Scientist: The target is a DUF5615 domain-containing protein from a Phycisphaerae bacterium, possibly just one domain of it, and the starting design is an 86-residue minibinder.

Target: MQWLLHGNLHPGVADALRARGDTAHGVDELGLGPAADRAEILQAAHVRQWDILTTDSELAQAPFDGRARFGRSIVFLRREGGDAEQSDAIDRLFARHKRLSPGRLYTVTAGRVKVRQLPTGNW

Starting design: MSEIEIIRKESVEVMVKISEKAGDPKAIEEVEEIKKSKDAKEFFNGIIKYKNKINYMLPIDKMDEELWDLFEKLDELLERLYELIK

In silico complex, binder last:
């Protein structure tokens, strides 16, 4: 899987994804200026067919506000925590969902993974 | 009762609960109109429109555990309905 890493993510998160055989990209790899808004970030990841891992609730919210279309998966880590806590959240996600479905928001909390369809899901 | 009738009944119950938690009387009125749908395709399209409206009104930051569970259930019901009418 190809991932856009967004927000306050520790390096161990990228390592956890790479250990699964996935690729991790920073926001700077999108070629957007420093003033790019969240809708622009979502659109750029969508065009590239990347999934998104983020700690930013406003990025995760933007599709629900109708500000951007996004057809891949968004994983929202509700707790920003330290490196170990974020790495555990990735392990918890994939322990509960072996494969992510497109058009879904996965919200990872301390004890749970919550799933919700994005408004522009695959119908 | 057919599977479609079961799904429609359960979907209405879930949408009523979501609308009550949102505190929006207009959302409840919309659910009553969806309940009157003439067939499963009209019902399905009604749920899509309802979800788009309610998504705008209920940011993910304001969702408690119960509300999150209700949306998960509605999403599952919508997927089951889609598989039956596609």
């Amino acid at each position: 899987m190809q991932w856009l890493l967004h927000g306050n993510l520790h390096p161990g998160v990228a390592d956890a994804l790479r250990a699964r055989g996935d690729t991790a990209h920073g926001v700077d790899e999108l070629g957007l200026g420093p003033a790019a808004d969240r809708a622009e970030i979502l659109q750029a990841a969508h065009v590239r067919q990347w999934d998104i891992l983020t700690t930013d609730s406003e990025l995760a919210q933007a599709p629900f506000d109708g500000r951007a279309r996004f057809g891949r998966s968004i994983v929202f880590l509700r707790r920003e925590g330290g490196d170990a806590e974020q790495s555990d959240a990735i392990d918890r996600l994939f322990a509960r969902h072996k494969r992510l479905s497109p058009g879904r928001l996965y919200t990872v909390t301390a004890g749970r993974v919550k799933v919700r369809q994005l408004p522009t899901g695959n119908w | 009762m057919s599977e479609i009738e079961i799904i429609r009944k359960e979907s209405v119950e879930v949408m009523v609960k979501i609308s009550e938690k949102a505190g929006d009387p207009k959302a409840i009125e919309e659910v009553e109109e969806i309940k009157k749908s003439k067939d499963a395709k009209e019902f399905f399209n009604g749920i899509i429109k309802y979800k788009n409206k309610i998504n705008y009104m209920l940011p993910i930051d304001k969702m408690d555990e119960e509300l999150w569970d209700l949306f998960e259930k509605l999403d599952e019901l919508l997927e089951r309905l889609y598989e039956l009418i596609k």

How does it sit?

Colleague: All structures and binding outcomes here are model predictions, not measurements. The binder's helix 4 lies along target strands, placing Glu65, Asp69 and Glu72 by the target's Arg112, and Trp68 against its Thr107, Lys114 and Arg116. Binder Ile60, in the preceding loop, rests on the target's Ala60, Gln61, Phe64, Phe76 and Leu105. Binder Phe44, Ile48, Leu78 and Tyr82 gather around target Trp123. Each variant is built on, and compared with, the best design so far, the incumbent.

Scientist: What does I60T/L78F do?

Colleague: Predicted binding is reduced. Threonine puts a hydroxyl into Ile60's largely nonpolar patch, and phenylalanine adds bulk to helix 4 beside target Trp123. Either could hurt, but the model cannot place this variant reliably.

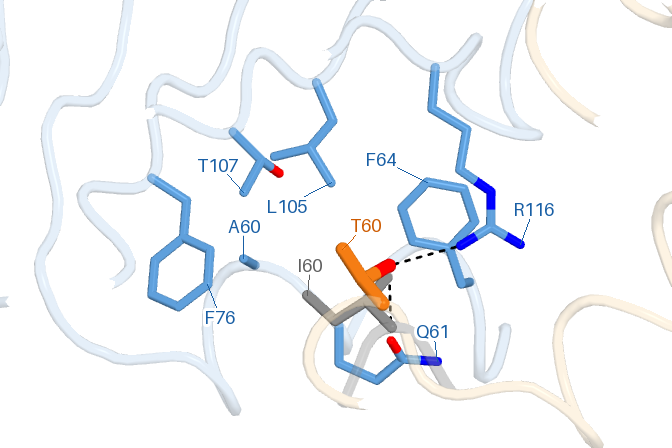
I60T near target Ala60, Phe64 and Phe76, with the old side chain gray, the new one orange and target residues blue. In every panel, a dashed line is a polar contact in that particular model; the text follows the consensus of the predictions, so the two can differ.

Scientist: And E65W/E72K, in helix 4?

Colleague: The variant is much less likely to bind, by the model, and its position is uncertain. Both glutamates form salt bridges with target Arg112, and Glu65 also with Lys114. Removing two acids and adding a base plausibly clashes with this positive surface.

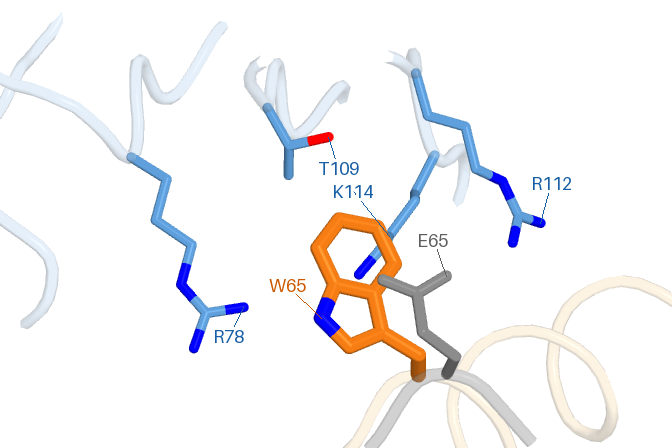
E65W, laid onto the incumbent's pose, near target Arg112 and Lys114.

Scientist: How about I60V/E72D?

Colleague: Predicted binding falls sharply, with no dependable pose. Each side chain loses one carbon. Valine may underfill Ile60's patch, or aspartate may fall short of the target Val115 backbone, where Glu72 hydrogen-bonds.

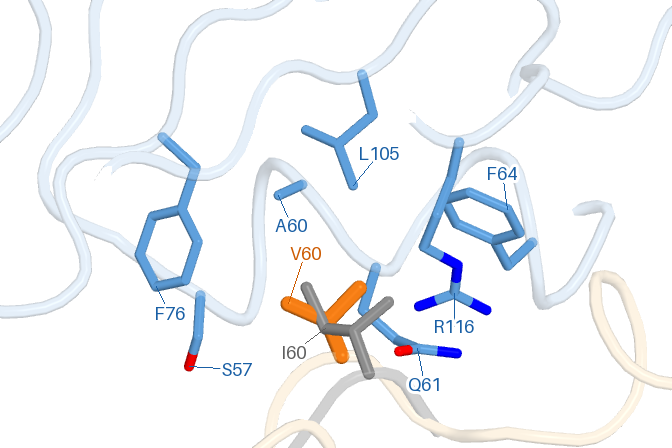
I60V near target Ala60, Phe64, Phe76 and Leu105.

Scientist: What happens with W68I/E72A?

Colleague: The modelled interface deteriorates badly, and no clear placement emerges. Isoleucine lacks the broad ring that covers target Thr107, Lys114 and Arg116, while alanine cannot make Glu72's polar contacts. Their effects cannot be separated.

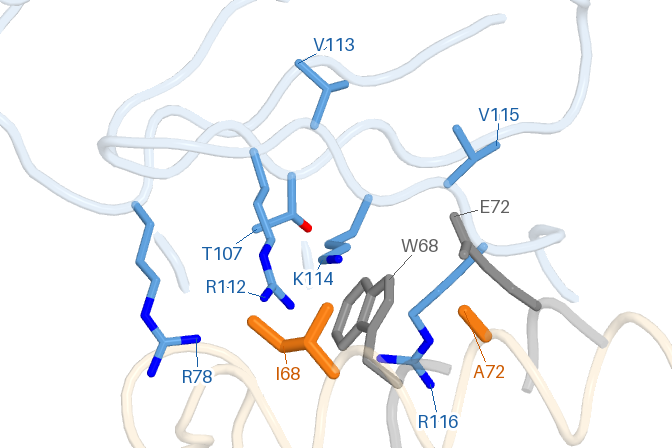
W68I/E72A near target Thr107, Arg112, Lys114, Val115 and Arg116.

Scientist: And D61E/W68F?

Colleague: Predicted binding is improved, so this becomes the incumbent. Phe68 keeps the packing on target Thr107 and Lys114 but leaves Arg116. In the loop, Asp61's hydrogen bond to target Ser57 gives way to Glu61 just grazing Ser57 and Arg78.

The binder's Met63 backbone now hydrogen-bonds to target Arg78, its Glu65 to Thr109, and its Asp69 pairs with Lys114. Losses include Glu72's salt bridge to target Arg112 and Ile60's contact with Leu105. The smaller ring may let the binder settle differently, though either substitution could contribute.

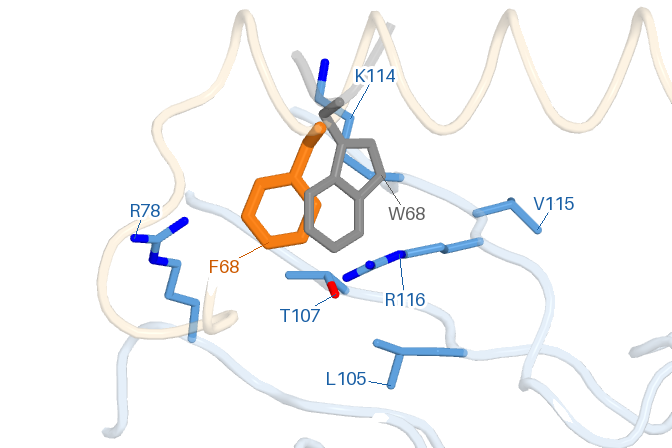
W68F near target Thr107, Lys114 and Arg116.

Scientist: What about E72L/Y82F?

Colleague: By the model, binding is far less likely, and the pose is unresolved. Leucine cannot reproduce Glu72's hydrogen bond to the target Val115 backbone, which seems a greater loss than Tyr82's hydroxyl, since phenylalanine keeps a ring for target Trp123.

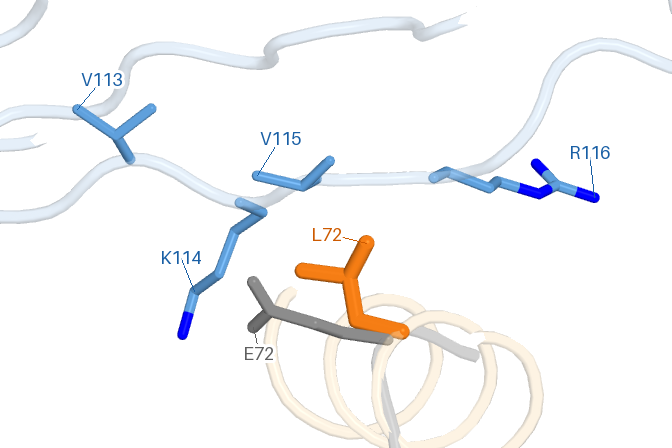
E72L, laid onto the incumbent's pose, near target Lys114 and Val115.

Scientist: And K51S/D69W?

Colleague: Predicted binding is greatly reduced, again without a trustworthy pose. Lys51 in helix 3 hydrogen-bonds to target Gln117, and Asp69 pairs with target Arg112 and Lys114. Serine is probably too short for the first job, and tryptophan lacks the charge for the second.

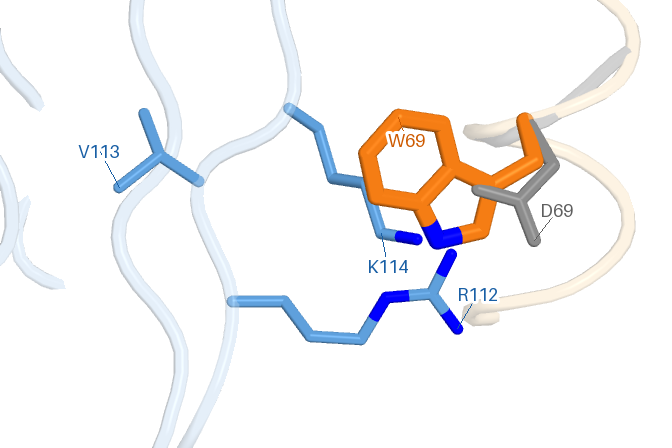
D69W, laid onto the incumbent's pose, near target Arg112 and Lys114.

Scientist: How does F44H/E79M fare?

Colleague: The modelled interface deteriorates. His44 in helix 3 fails to hold Phe44's contact with target Trp123. Met79 in helix 4 only brushes target Gln117, whereas Glu79 hydrogen-bonds to it and forms a salt bridge with Arg104. Both losses could matter.

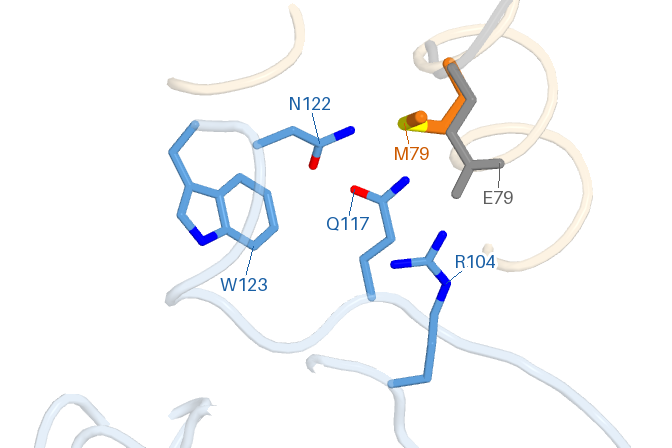
E79M near target Arg104, Gln117 and Trp123.

Scientist: What does Y56K do, in helix 3?

Colleague: It is more likely to bind, by the model, and is carried forward. Tyr56 packs on target Asp65 and hydrogen-bonds to its backbone, while Lys56 keeps only the packing. A positive charge may suit that acidic neighbor, but no salt bridge appears, so the contacts leave the gain unexplained.

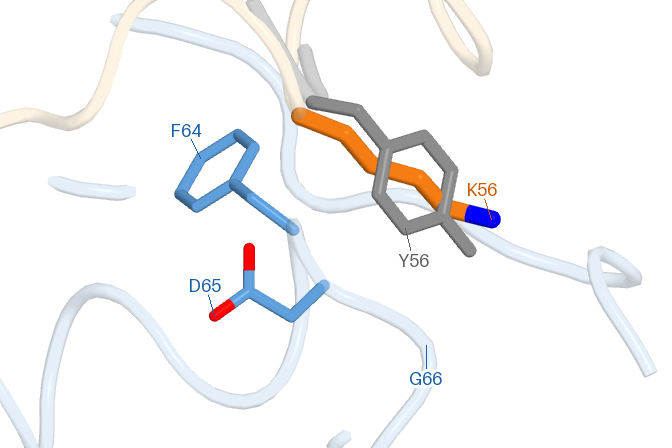
Y56K near target Phe64, Asp65 and Gly66.

Scientist: And I60F/E72W?

Colleague: Predicted binding drops steeply, and the model finds no convincing placement. Phenylalanine may crowd the patch that Ile60 fills, and tryptophan removes the carboxylate that bonds to the target Val115 backbone.

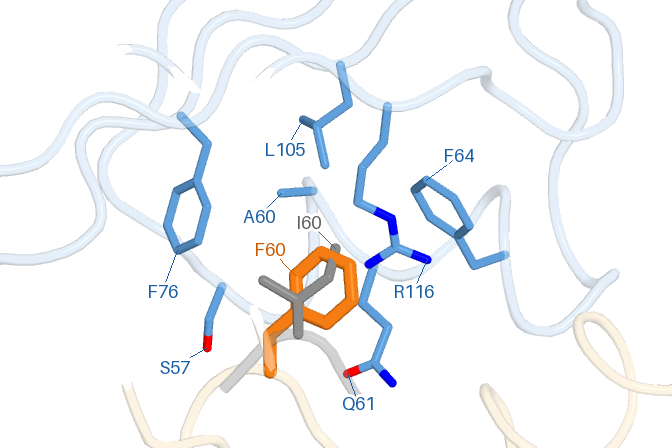
I60F near target Ala60, Phe64, Phe76 and Leu105.

Scientist: What about N52D/K56Y?

Colleague: This variant is less likely to bind, by the model. In helix 3, Asp52 loses Asn52's faint contact with target Pro119, and the restored Tyr56 merely skims target Phe64 and Asp65. That fits the earlier preference for lysine, although Asp52 may share the cost.

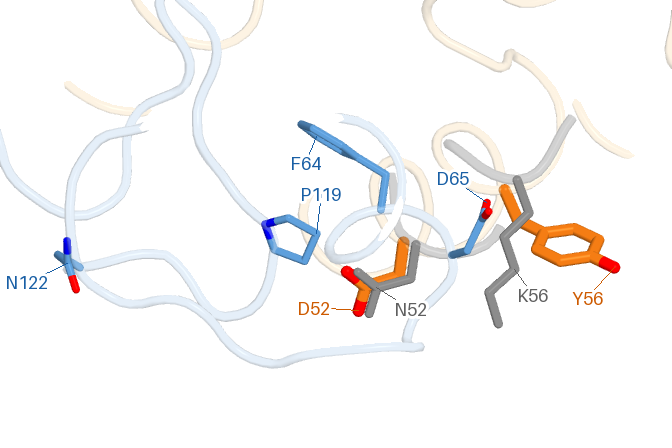
N52D/K56Y near target Phe64, Asp65 and Pro119.

Scientist: And F71M/D75E, in helix 4?

Colleague: There is a large reduction in predicted binding. Met71 still lies against target Arg116, as Phe71 does. Glu75 keeps Asp75's hydrogen bonds with target Gln117 and adds a salt bridge to Arg116, while binder Lys56 leaves target Asp65. The contacts don't account for so large a drop, and an extra salt bridge evidently guarantees nothing.

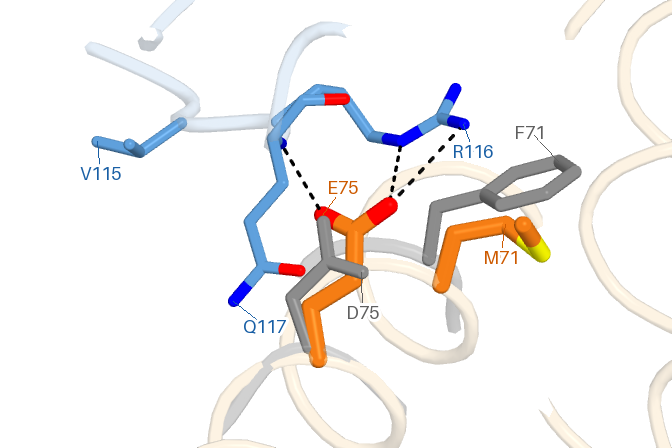
F71M/D75E near target Arg116 and Gln117.

Scientist: What does I60D do alone?

Colleague: Predicted binding is severely reduced, with no reliable pose. Placing a carboxylate against target Ala60, Phe64, Phe76 and Leu105 probably costs both hydration and hydrophobic packing. Here the loss belongs to position 60 alone.

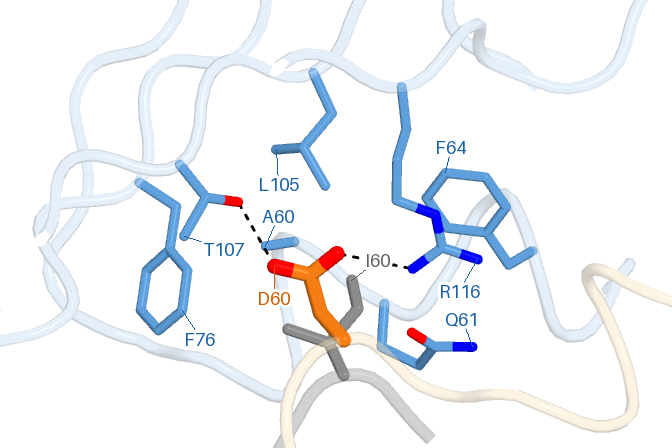
I60D near target Ala60, Phe64, Phe76 and Leu105.

Scientist: How about K56R/E72D?

Colleague: The modelled interface deteriorates markedly, although both charges are preserved. Arg56 only grazes target Phe64, Asp65 and Gly66, replacing Lys56's packing. Asp72 loses the hydrogen bond to the target Val115 backbone. Reach and shape seem to matter beyond charge.

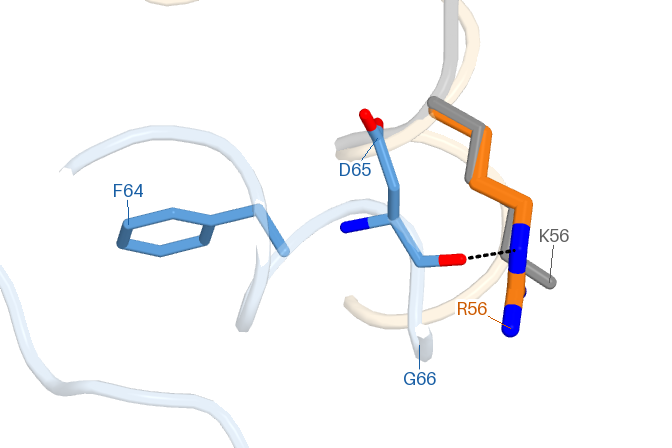
K56R near target Phe64, Asp65 and Gly66.

Scientist: And F68W?

Colleague: Restoring tryptophan reduces predicted binding. It still rests on target Thr107 and Lys114, but binder Asp69 loses its salt bridge to Lys114, and Glu72 its bond to the Val115 backbone. This isolates a preference for phenylalanine, perhaps because the larger ring displaces neighboring contacts.

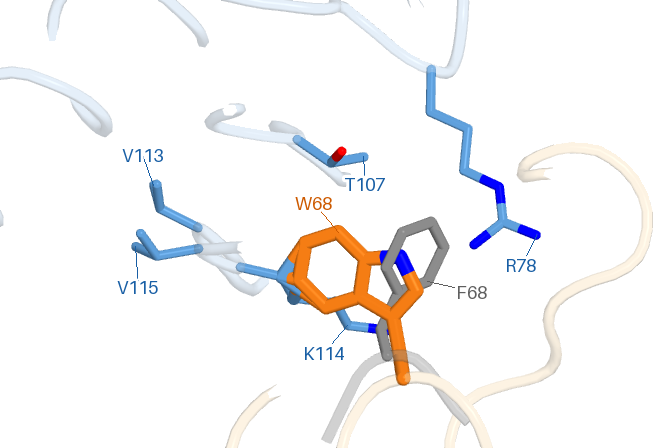
F68W near target Thr107, Lys114 and Val115.

Scientist: What happens with I6K/P59K?

Colleague: The modelled interface improves, giving a new incumbent. Pro59 in the loop scarcely meets target Gln61, whereas Lys59 packs against it and forms a salt bridge with target Asp65. Position 6, in helix 1, makes no lasting target contact either way. Lys59 is the likelier contributor, though no variant separates them.

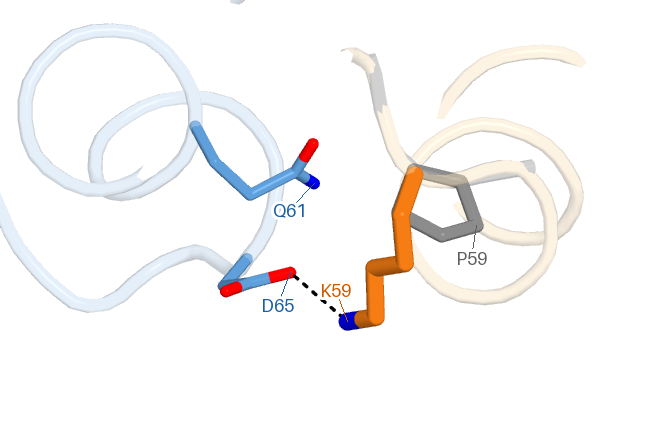
P59K near target Gln61 and Asp65.

Scientist: And S11A?

Colleague: Predicted binding is essentially unchanged, and the incumbent keeps Ser11. Neither serine nor alanine at this helix 1 position engages the target.

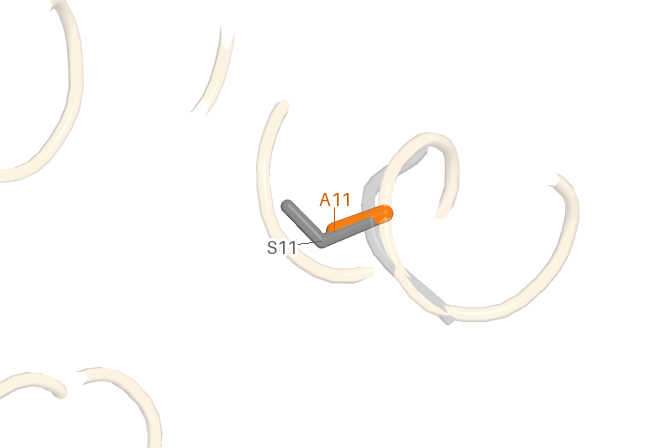
S11A, with no target residue close enough to be drawn.

Scientist: What about F68Y/E72I?

Colleague: Binding becomes much less likely, by the model. Tyr68 gains a hydrogen bond to target Thr107 and packs on Lys114 and Arg116. However, Ile72 leans on target Lys114 instead of bonding to the Val115 backbone, and binder Glu65 loses its bond to target Thr109. Those losses may outweigh the gain.

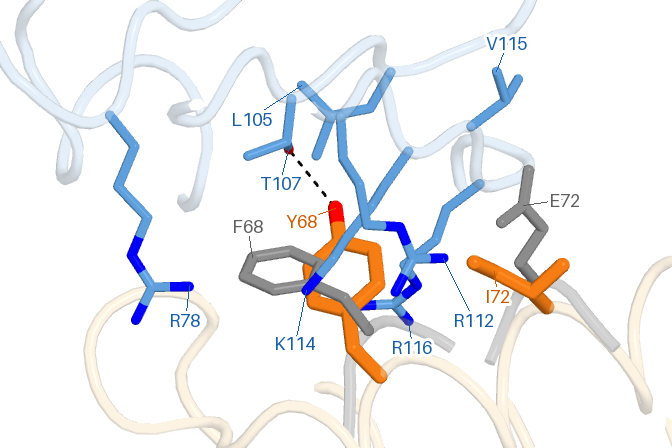
F68Y/E72I near target Thr107, Lys114, Val115 and Arg116.

Scientist: And E65D?

Colleague: Predicted binding is reduced. Glu65 hydrogen-bonds to target Thr109 and pairs with Lys114, whereas the shorter aspartate pairs with Arg112. Binder Ile60 regains target Leu105, but Glu72 loses its bond to the Val115 backbone. Glutamate's extra length seems to support the better arrangement.

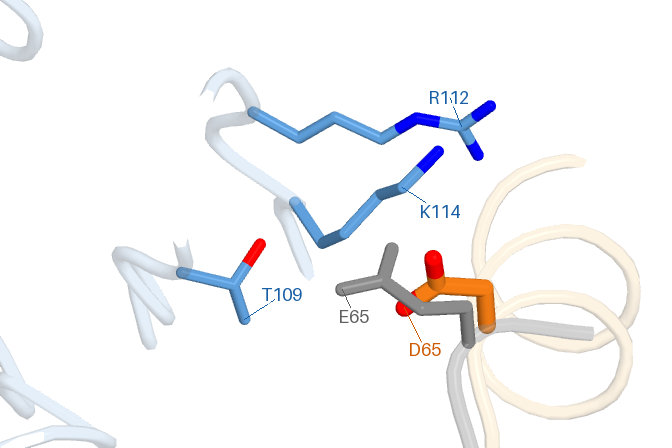
E65D near target Thr109, Arg112 and Lys114.

Scientist: Which design comes out best overall?

Colleague: The one carrying I6K/Y56K/P59K/D61E/W68F. Its predicted binding is greatly improved over the start, and its interface is modelled with confidence.

Final design: MSEIEKIRKESVEVMVKISEKAGDPKAIEEVEEIKKSKDAKEFFNGIIKYKNKINKMLKIEKMDEELFDLFEKLDELLERLYELIK

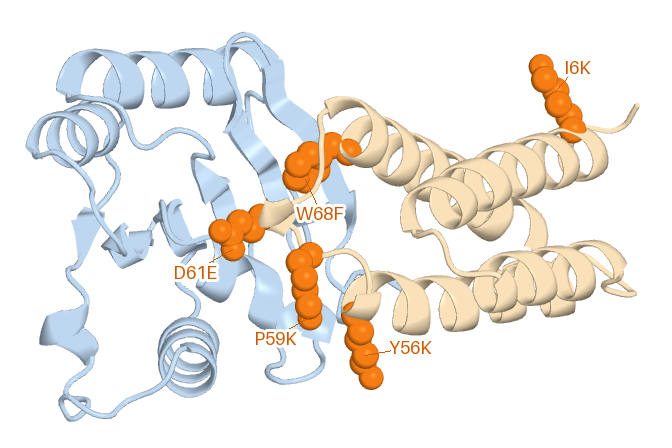
The final complex, with the target pale blue, the binder pale orange and side chains that differ from the start as orange spheres.

Scientist: So what does this target want from a binder?

Colleague: The predictions favor isoleucine at binder position 60, against the target's Ala60, Phe64 and Phe76, and phenylalanine over tryptophan at 68, against its Thr107 and Lys114. They favor acids along helix 4: Glu65 reaching target Thr109 and Lys114, Asp69 pairing with Lys114, Glu72 bonding to the Val115 backbone, and Glu79 meeting Arg104. Every variant replacing Glu72 fares far worse, although each also carries another substitution.

Near target Asp65, they favor lysine at binder position 56 and probably 59. The best design also keeps Phe44, Ile48, Leu78 and Tyr82 around target Trp123, and Phe71 and Asp75 against target Arg116 and Gln117, though none is tested alone. The predictions argue against a negative charge at 60, shortening or removing the acids at 65 and 72, and gaining one contact at the expense of its neighbors.